The surface this nanobody covers is mostly helical, with exposed hydrophobic and aromatic side chains beside a group of basic ones. It belongs to the core-binding domain of the tyrosine recombinase XerC from Histophilus somni. All structures and binding effects described here are computed predictions, not laboratory measurements.

Target sequence: MHILLQKYYNYLRIERQLSPYTLINYQRQLEKIVVILQQNDIHSWQQVTPSVVRFVLAQSRKEGLHERSLALRLSALRQFLNYLV

Starting nanobody: QVQLVESGGGLVQPGGSLRLSCAASGFSLDDDDLDLIGWFRQAPGQGLEAVAAIDVEDGSTYYADSVKGRFTISRDNSKNTLYLQMNSLRAEDTAVYYCAAIAYTEDGGPSPNSYWGQGTLVTVSS

Computed backbone of the complex, before any changes:
Amino acid sequence: MHILLQKYYNYLRIERQLSPYTLINYQRQLEKIVVILQQNDIHSWQQVTPSVVRFVLAQSRKEGLHERSLALRLSALRQFLNYLV
Amino acid sequence: QVQLVESGGGLVQPGGSLRLSCAASGFSLDDDDLDLIGWFRQAPGQGLEAVAAIDVEDGSTYYADSVKGRFTISRDNSKNTLYLQMNSLRAEDTAVYYCAAIAYTEDGGPSPNSYWGQGTLVTVSS
Repeated sequence: MHILLQKYYNYLRIERQLSPYTLINYQRQLEKIVVILQQNDIHSWQQVTPSVVRFVLAQSRKEGLHERSLALRLSALRQFLNYLV
Repeated sequence: QVQLVESGGGLVQPGGSLRLSCAASGFSLDDDDLDLIGWFRQAPGQGLEAVAAIDVEDGSTYYADSVKGRFTISRDNSKNTLYLQMNSLRAEDTAVYYCAAIAYTEDGGPSPNSYWGQGTLVTVSS
């Protein structure tokens, strides 16, 4: 999982030239998502279906994230999954 | 009024330590409207990079790979102050260090309600 994340962060920094403020936001969200996925025996981005995305958000809400924070997390995950396509 | 003021920069030898402070006034570092508080740096001739940050909501931390194990971010909400303990300093740590308090828009970028400090210079040289 981490190899594709590093390729994505390099893409964001070099080709998209996103600000470091935006990049760190995506990095921290994706790190927290990976923890949730691995705790549920998901070890490949190929395994991340729409139902898995909904599970990640439901788990994040259960852990206490407010709606605005959930929106940030969903945005980060969607952006990365779109990059993988 | 609203400001972030960094202090604690200076000249230090390789292997040395410094502690940076960032005092916030006019707003609270644990404000519900903030998402992230942290340290960013810019070396001469380089772009800005994130160094370390704290998630305001859950207190989790982030560190750049280049500083992991050497730098520690912390906050003291009773003093409304953010800290960066920098140990085992190297020449490549030479930069202007900026404190930031960031609110993000839904699209993931910083909103106009974010605050930035003026910077404090750290020079690591023998």

Numbering is sequential along each chain, with no antibody scheme. At the start, the binder's framework covers target Pro20, Tyr21 and Ile24, its CDR1 and CDR2 loops bring acids to target Arg28, Lys32 and Arg68, and CDR3 reaches from target Tyr21 to Ser75. Every swap is in the binder.

What happens when L34Q in CDR1 and D58S in CDR2 bring in neutral, polar side chains?

Result: Predicted affinity falls steeply. Binder Leu34 only grazes target Arg68, whereas Asp58 forms a salt bridge with target Lys32 that serine cannot make. Lost charge is a plausible cause, but the mutant cannot be placed reliably on the target.

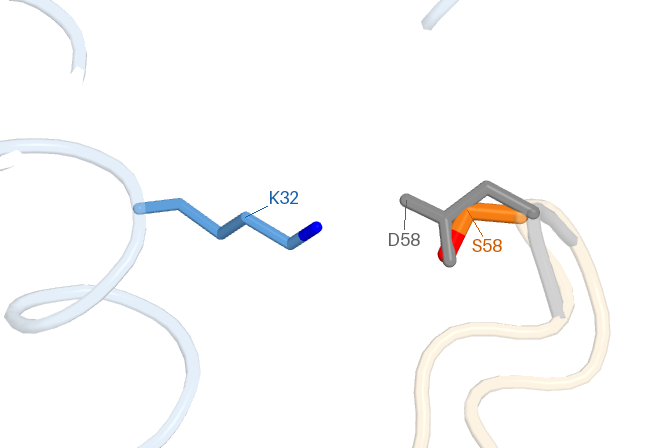
D58S near target Lys32, with the old side chain gray, the new one orange and the target's residues blue. Throughout, dashed lines are the polar contacts of just the one model drawn; the text follows the consensus of the predictions, so the two can differ.

How does the starting design respond to D55P in CDR2 and G109A in CDR3?

Result: The mutant scores far below it, with no dependable binding geometry. Proline cannot reproduce the salt bridges from binder Asp55 to target Arg28 and Lys32. Binder Gly109 only brushes target Thr22, though both swaps may restrict the loop backbones.

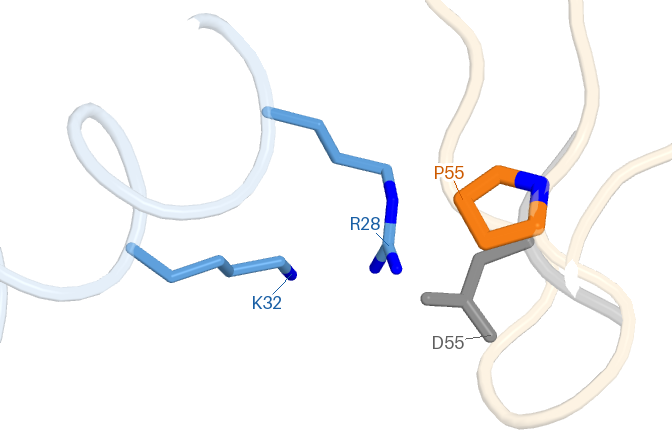
D55P beside target Arg28 and Lys32.

What do tryptophans do in CDR2 and CDR3, through D58W and P110W?

Result: This pair comes out far behind in the prediction. It removes the acid that meets target Lys32 and the proline that rests against target Tyr21. Where the bulky rings would settle is uncertain.

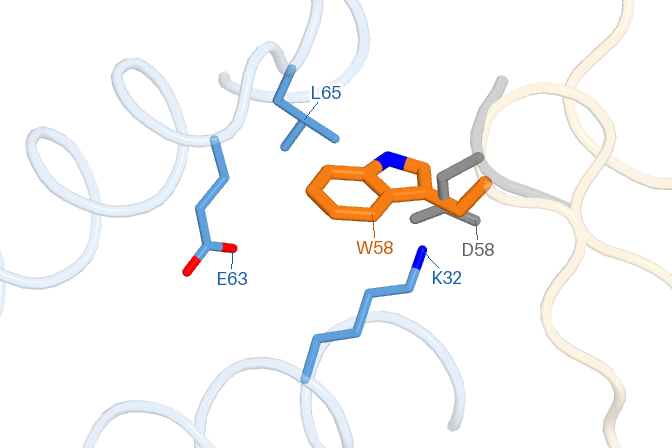
D58W with target Lys32, Glu63 and Leu65.

What if A53V enlarges a CDR2 side chain while Y104F removes a CDR3 hydroxyl?

Result: The mutant is predicted to bind more weakly. Binder Val53 now leans on target Ile24, while binder Leu36 loses that contact. Phe104 keeps the ring's packing against target Tyr21, Asn25 and Leu72 but loses the hydrogen bond to the Tyr21 backbone. That bond may matter, even with a new backbone bond to target Arg68, though the valine could share the blame.

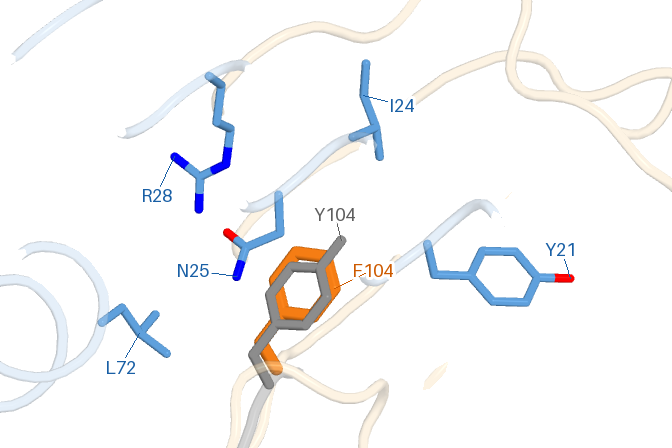
Y104F among target Tyr21, Asn25 and Leu72.

What comes of removing one CDR3 ring and adding another, with Y104S and E106F?

Result: Predicted affinity falls sharply, and no trustworthy complex emerges. Serine is probably too small to fill the space that binder Tyr104 occupies between target Tyr21 and Leu72. Binder Glu106 bonds to target Ser75 through its backbone, which phenylalanine could in principle also do.

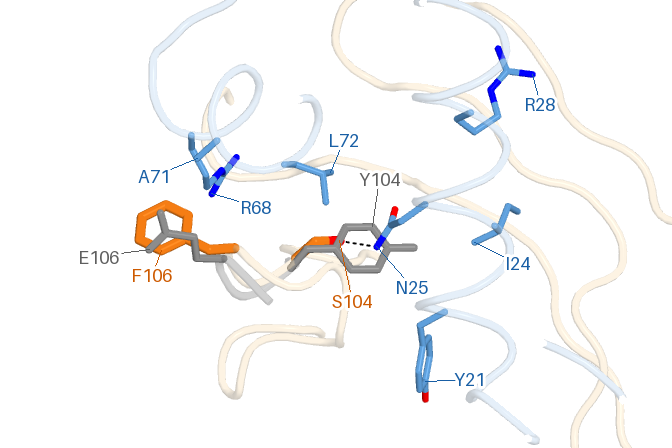
Y104S and E106F with target Tyr21, Asn25, Ala71 and Leu72.

How do Y62R in CDR2 and G108S in CDR3 fare together?

Result: Predicted affinity rises, making this the best design so far. Binder Tyr62 lies against target Ile24 and Gln27, whereas Arg62 forms a salt bridge with target Glu31. Where Gly108 offers only a backbone bond to target Asn25, Ser108 hydrogen-bonds to Asn25 and Thr22 and touches Tyr26. Either the charge pairing or the fuller fit could explain the gain, and both swaps are carried forward.

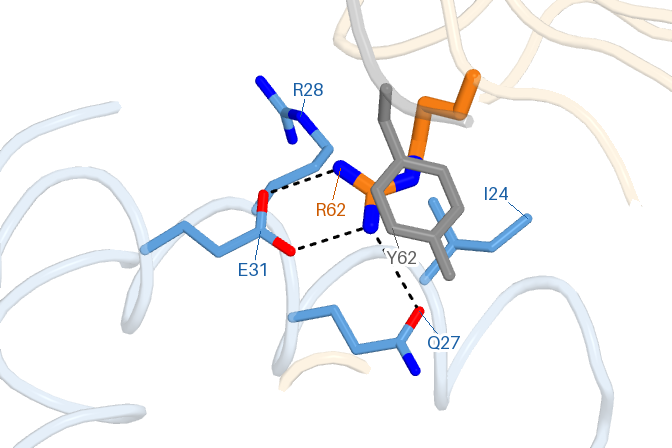
Y62R near target Ile24, Gln27 and Glu31.

On this new background, what follows from neutralizing two CDR2 acids with D55N and E57T?

Result: The mutant lands far behind in the prediction, its position unresolved. In the best design so far, binder Asp55 and Glu57 both pair with target Arg28 and Lys32, and Glu57 also reaches target Arg73. Neutral side chains probably serve this basic patch poorly.

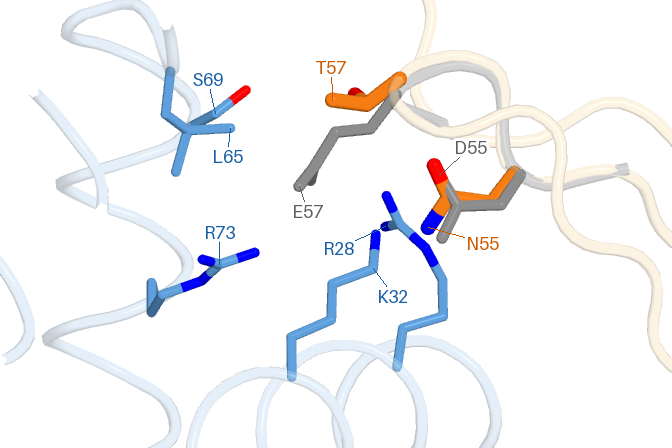
D55N and E57T laid onto the earlier design's pose, with target Arg28, Lys32 and Arg73.

What about making CDR3 more hydrophobic with E106I and G109Y?

Result: This mutant scores above the best design so far and takes its place. Binder Ile106 keeps glutamate's contact with target Ala71 and its backbone bond to Ser75, and adds packing against Ser75. Tyr109 reaches target Leu18, where glycine merely skimmed Thr22. Added burial may explain the gain, with neither swap isolated. Binder Glu57 also shifts back to its starting hydrogen bonds with target His66 and Ser69.

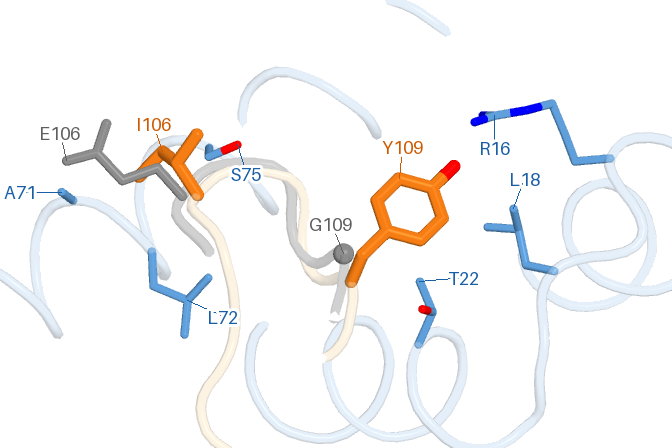
E106I and G109Y with target Leu18, Thr22, Ala71 and Ser75.

With those swaps kept, what do the branched side chains of E57V and S108I do?

Result: Binding is predicted to be much weaker. Valine cannot supply the side-chain hydrogen bonds of binder Glu57 to target Ser69 and the His66 backbone, nor can isoleucine supply serine's bond to target Asn25. These sites seem to prefer polar partners, although no reliable structure confirms it.

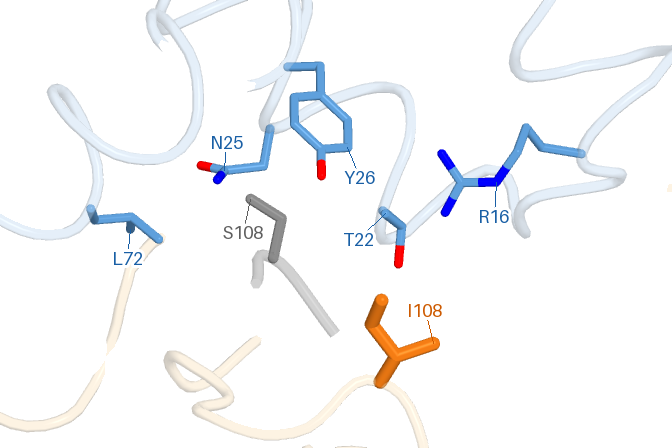
S108I overlaid on the earlier design's pose, near target Thr22, Asn25 and Tyr26.

What if a positive charge moves from CDR2 to CDR3, through R62N and S108K?

Result: The mutant scores far below the best design so far. Binder Asn62 retains just a hydrogen bond to target Glu31, replacing arginine's salt bridge and its packing along Gln27, Arg28 and Glu31. Lys108 gives up serine's bonds to target Thr22 and Asn25 and scarcely meets the surface, perhaps because it is too long for the site.

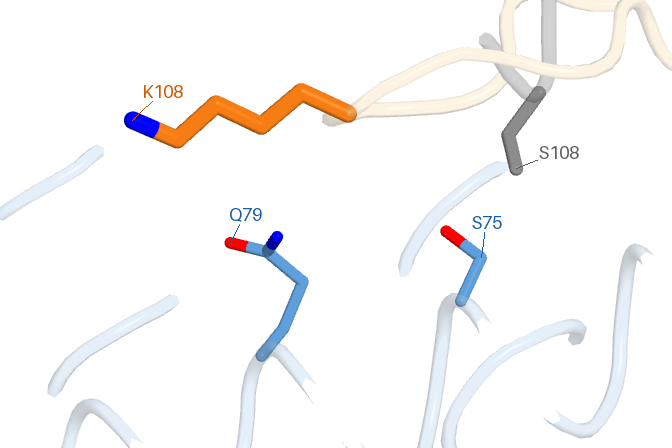
S108K near target Ser75 and Gln79, with the old binder laid onto the new pose.

Where does the design stand with D58Y in CDR2 and I106V in CDR3?

Result: It comes out behind in the prediction. Binder Tyr58 trades the salt bridge with target Lys32 for contacts with Glu63 and Leu65, while binder Glu57 loses its contact with Leu65. The shorter Val106 keeps the backbone bond to target Ser75 but no longer packs there. The new contacts apparently do not repay these losses.

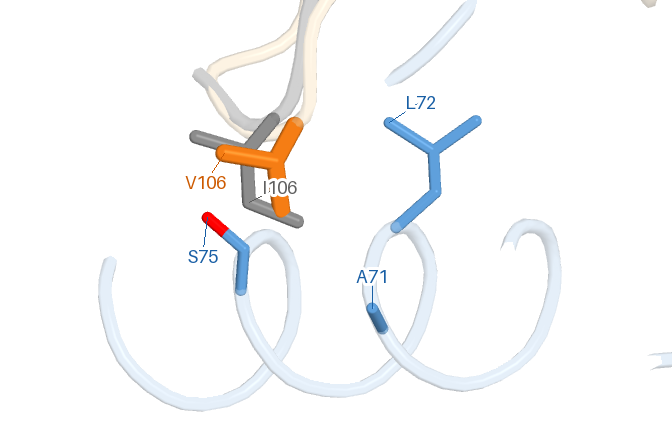
I106V beside target Ala71, Leu72 and Ser75.

And how does D33Y in CDR1 perform alongside I106T?

Result: Predicted affinity falls a long way, leaving no credible placement. Binder Asp33 bonds to target Arg68 through its backbone, but its charge may also suit that neighbor. Threonine puts a hydroxyl where binder Ile106 presses against target Ala71 and Ser75. Either swap could be responsible.

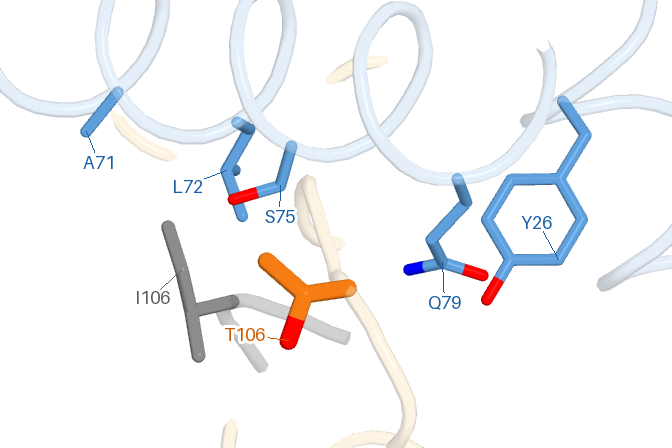
I106T with target Ala71, Leu72 and Ser75.

What happens when Y104L and S108V put aliphatic side chains into CDR3?

Result: The mutant is predicted to bind far more weakly, and its contacts cannot be assigned. Leucine lacks the flat ring and hydroxyl that binder Tyr104 presents to target Tyr21, and valine lacks serine's hydroxyl for target Asn25. Hydrophobic bulk alone seems a poor substitute.

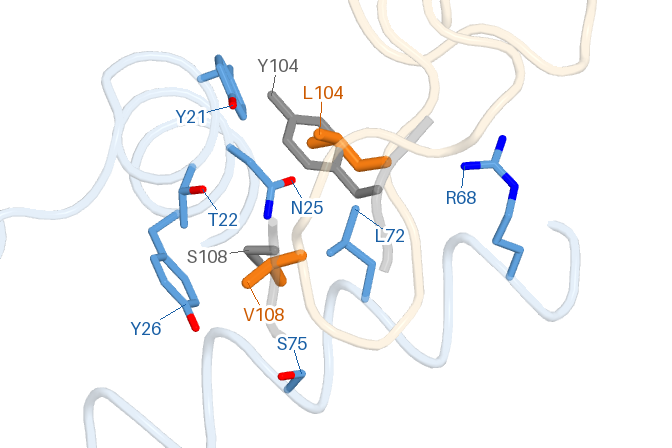
Y104L and S108V among target Tyr21, Thr22, Asn25 and Leu72.

What if R62Y and S108G restore the starting residues at those positions?

Result: Predicted affinity falls. Binder Tyr62 touches target Arg28 and Glu31 without a salt bridge, and Gly108 loses the hydrogen bonds to target Thr22 and Asn25. The arginine and serine, taken together, still appear useful alongside binder Ile106 and Tyr109.

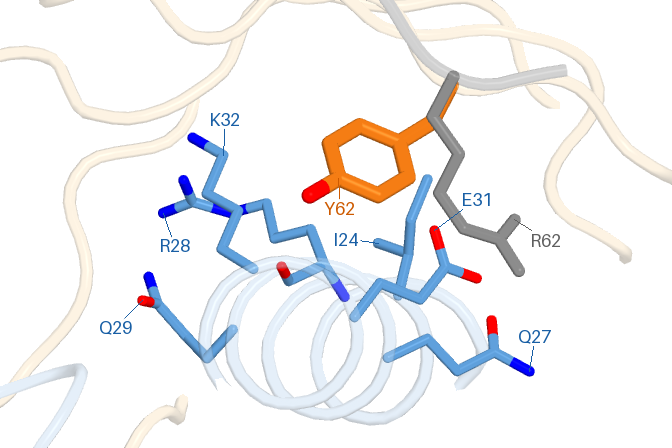
R62Y beside target Gln27, Arg28 and Glu31.

How does CDR3 respond when Y104M and Y109F replace two of its tyrosines?

Result: The prediction puts this mutant far behind, without a settled binding mode. Methionine cannot make the hydroxyl bond from binder Tyr104 to the backbone of target Tyr21. Phe109 retains a ring that could meet target Leu18, so binder position 104 is the likelier, though unproven, cause.

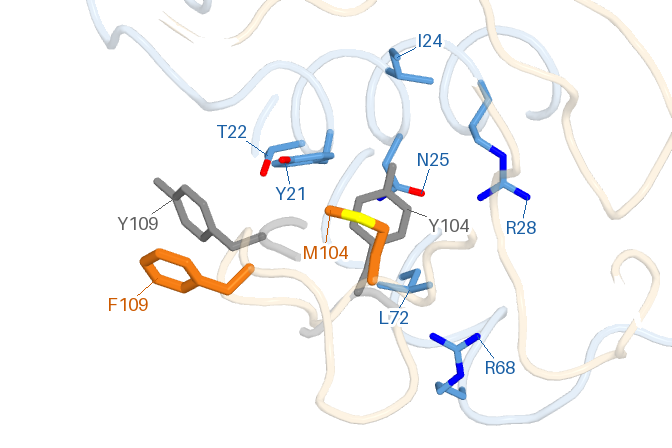
Y104M and Y109F with target Tyr21, Thr22, Asn25 and Leu72.

What do asparagines bring to CDR2 and CDR3 in D55N and S108N?

Result: The mutant scores far below the best design so far, and its placement is unreliable. Binder Asn55 keeps aspartate's shape without the charge for target Arg28 and Lys32. Asn108 stays polar but may crowd target Asn25 and Tyr26.

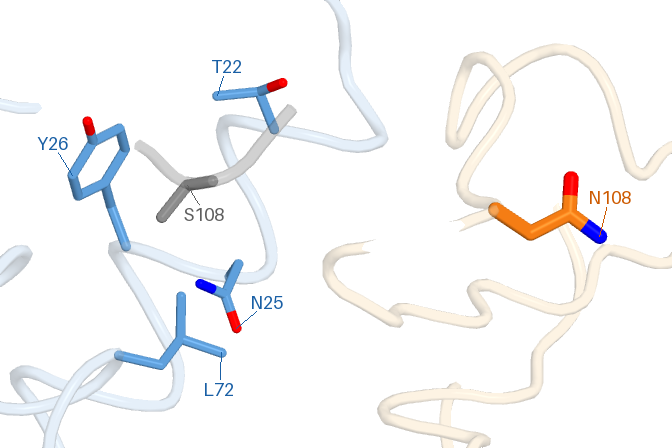
S108N superimposed on the earlier design's pose, with target Thr22, Asn25 and Tyr26.

The best design overall carries Y62R, E106I, G108S and G109Y. It is predicted to bind much more tightly than the start, with moderate confidence in the modelled interface.

Final nanobody: QVQLVESGGGLVQPGGSLRLSCAASGFSLDDDDLDLIGWFRQAPGQGLEAVAAIDVEDGSTRYADSVKGRFTISRDNSKNTLYLQMNSLRAEDTAVYYCAAIAYTIDSYPSPNSYWGQGTLVTVSS

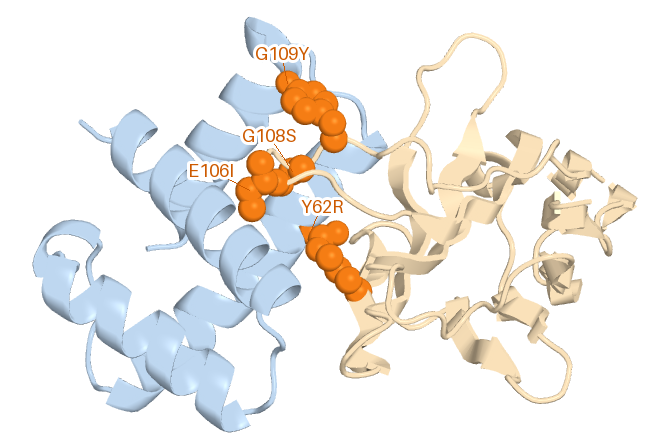
The whole final complex, with the target pale blue, the binder pale orange and side chains that differ from the start as orange spheres.

The predictions favor a binder that matches this target's charges: Asp55 and Asp58 facing the patch around target Arg28 and Lys32, Glu57 as a polar partner nearby, and Arg62 facing target Glu31. Binder Asp35 pairs with target Arg68, and framework Phe40, Leu48 and Trp116 cover the area around target Tyr21, though no mutant tests these.

In CDR3, they favor tyrosine's ring and hydroxyl at 104, a hydrophobic isoleucine at 106, a small hydrogen-bonding serine at 108, and a tyrosine at 109 that reaches target Leu18. Because the swaps come in pairs, each preference is an inference. On that evidence, avoid neutralizing the CDR2 acids, replacing binder Tyr104, or putting anything larger than serine at binder position 108.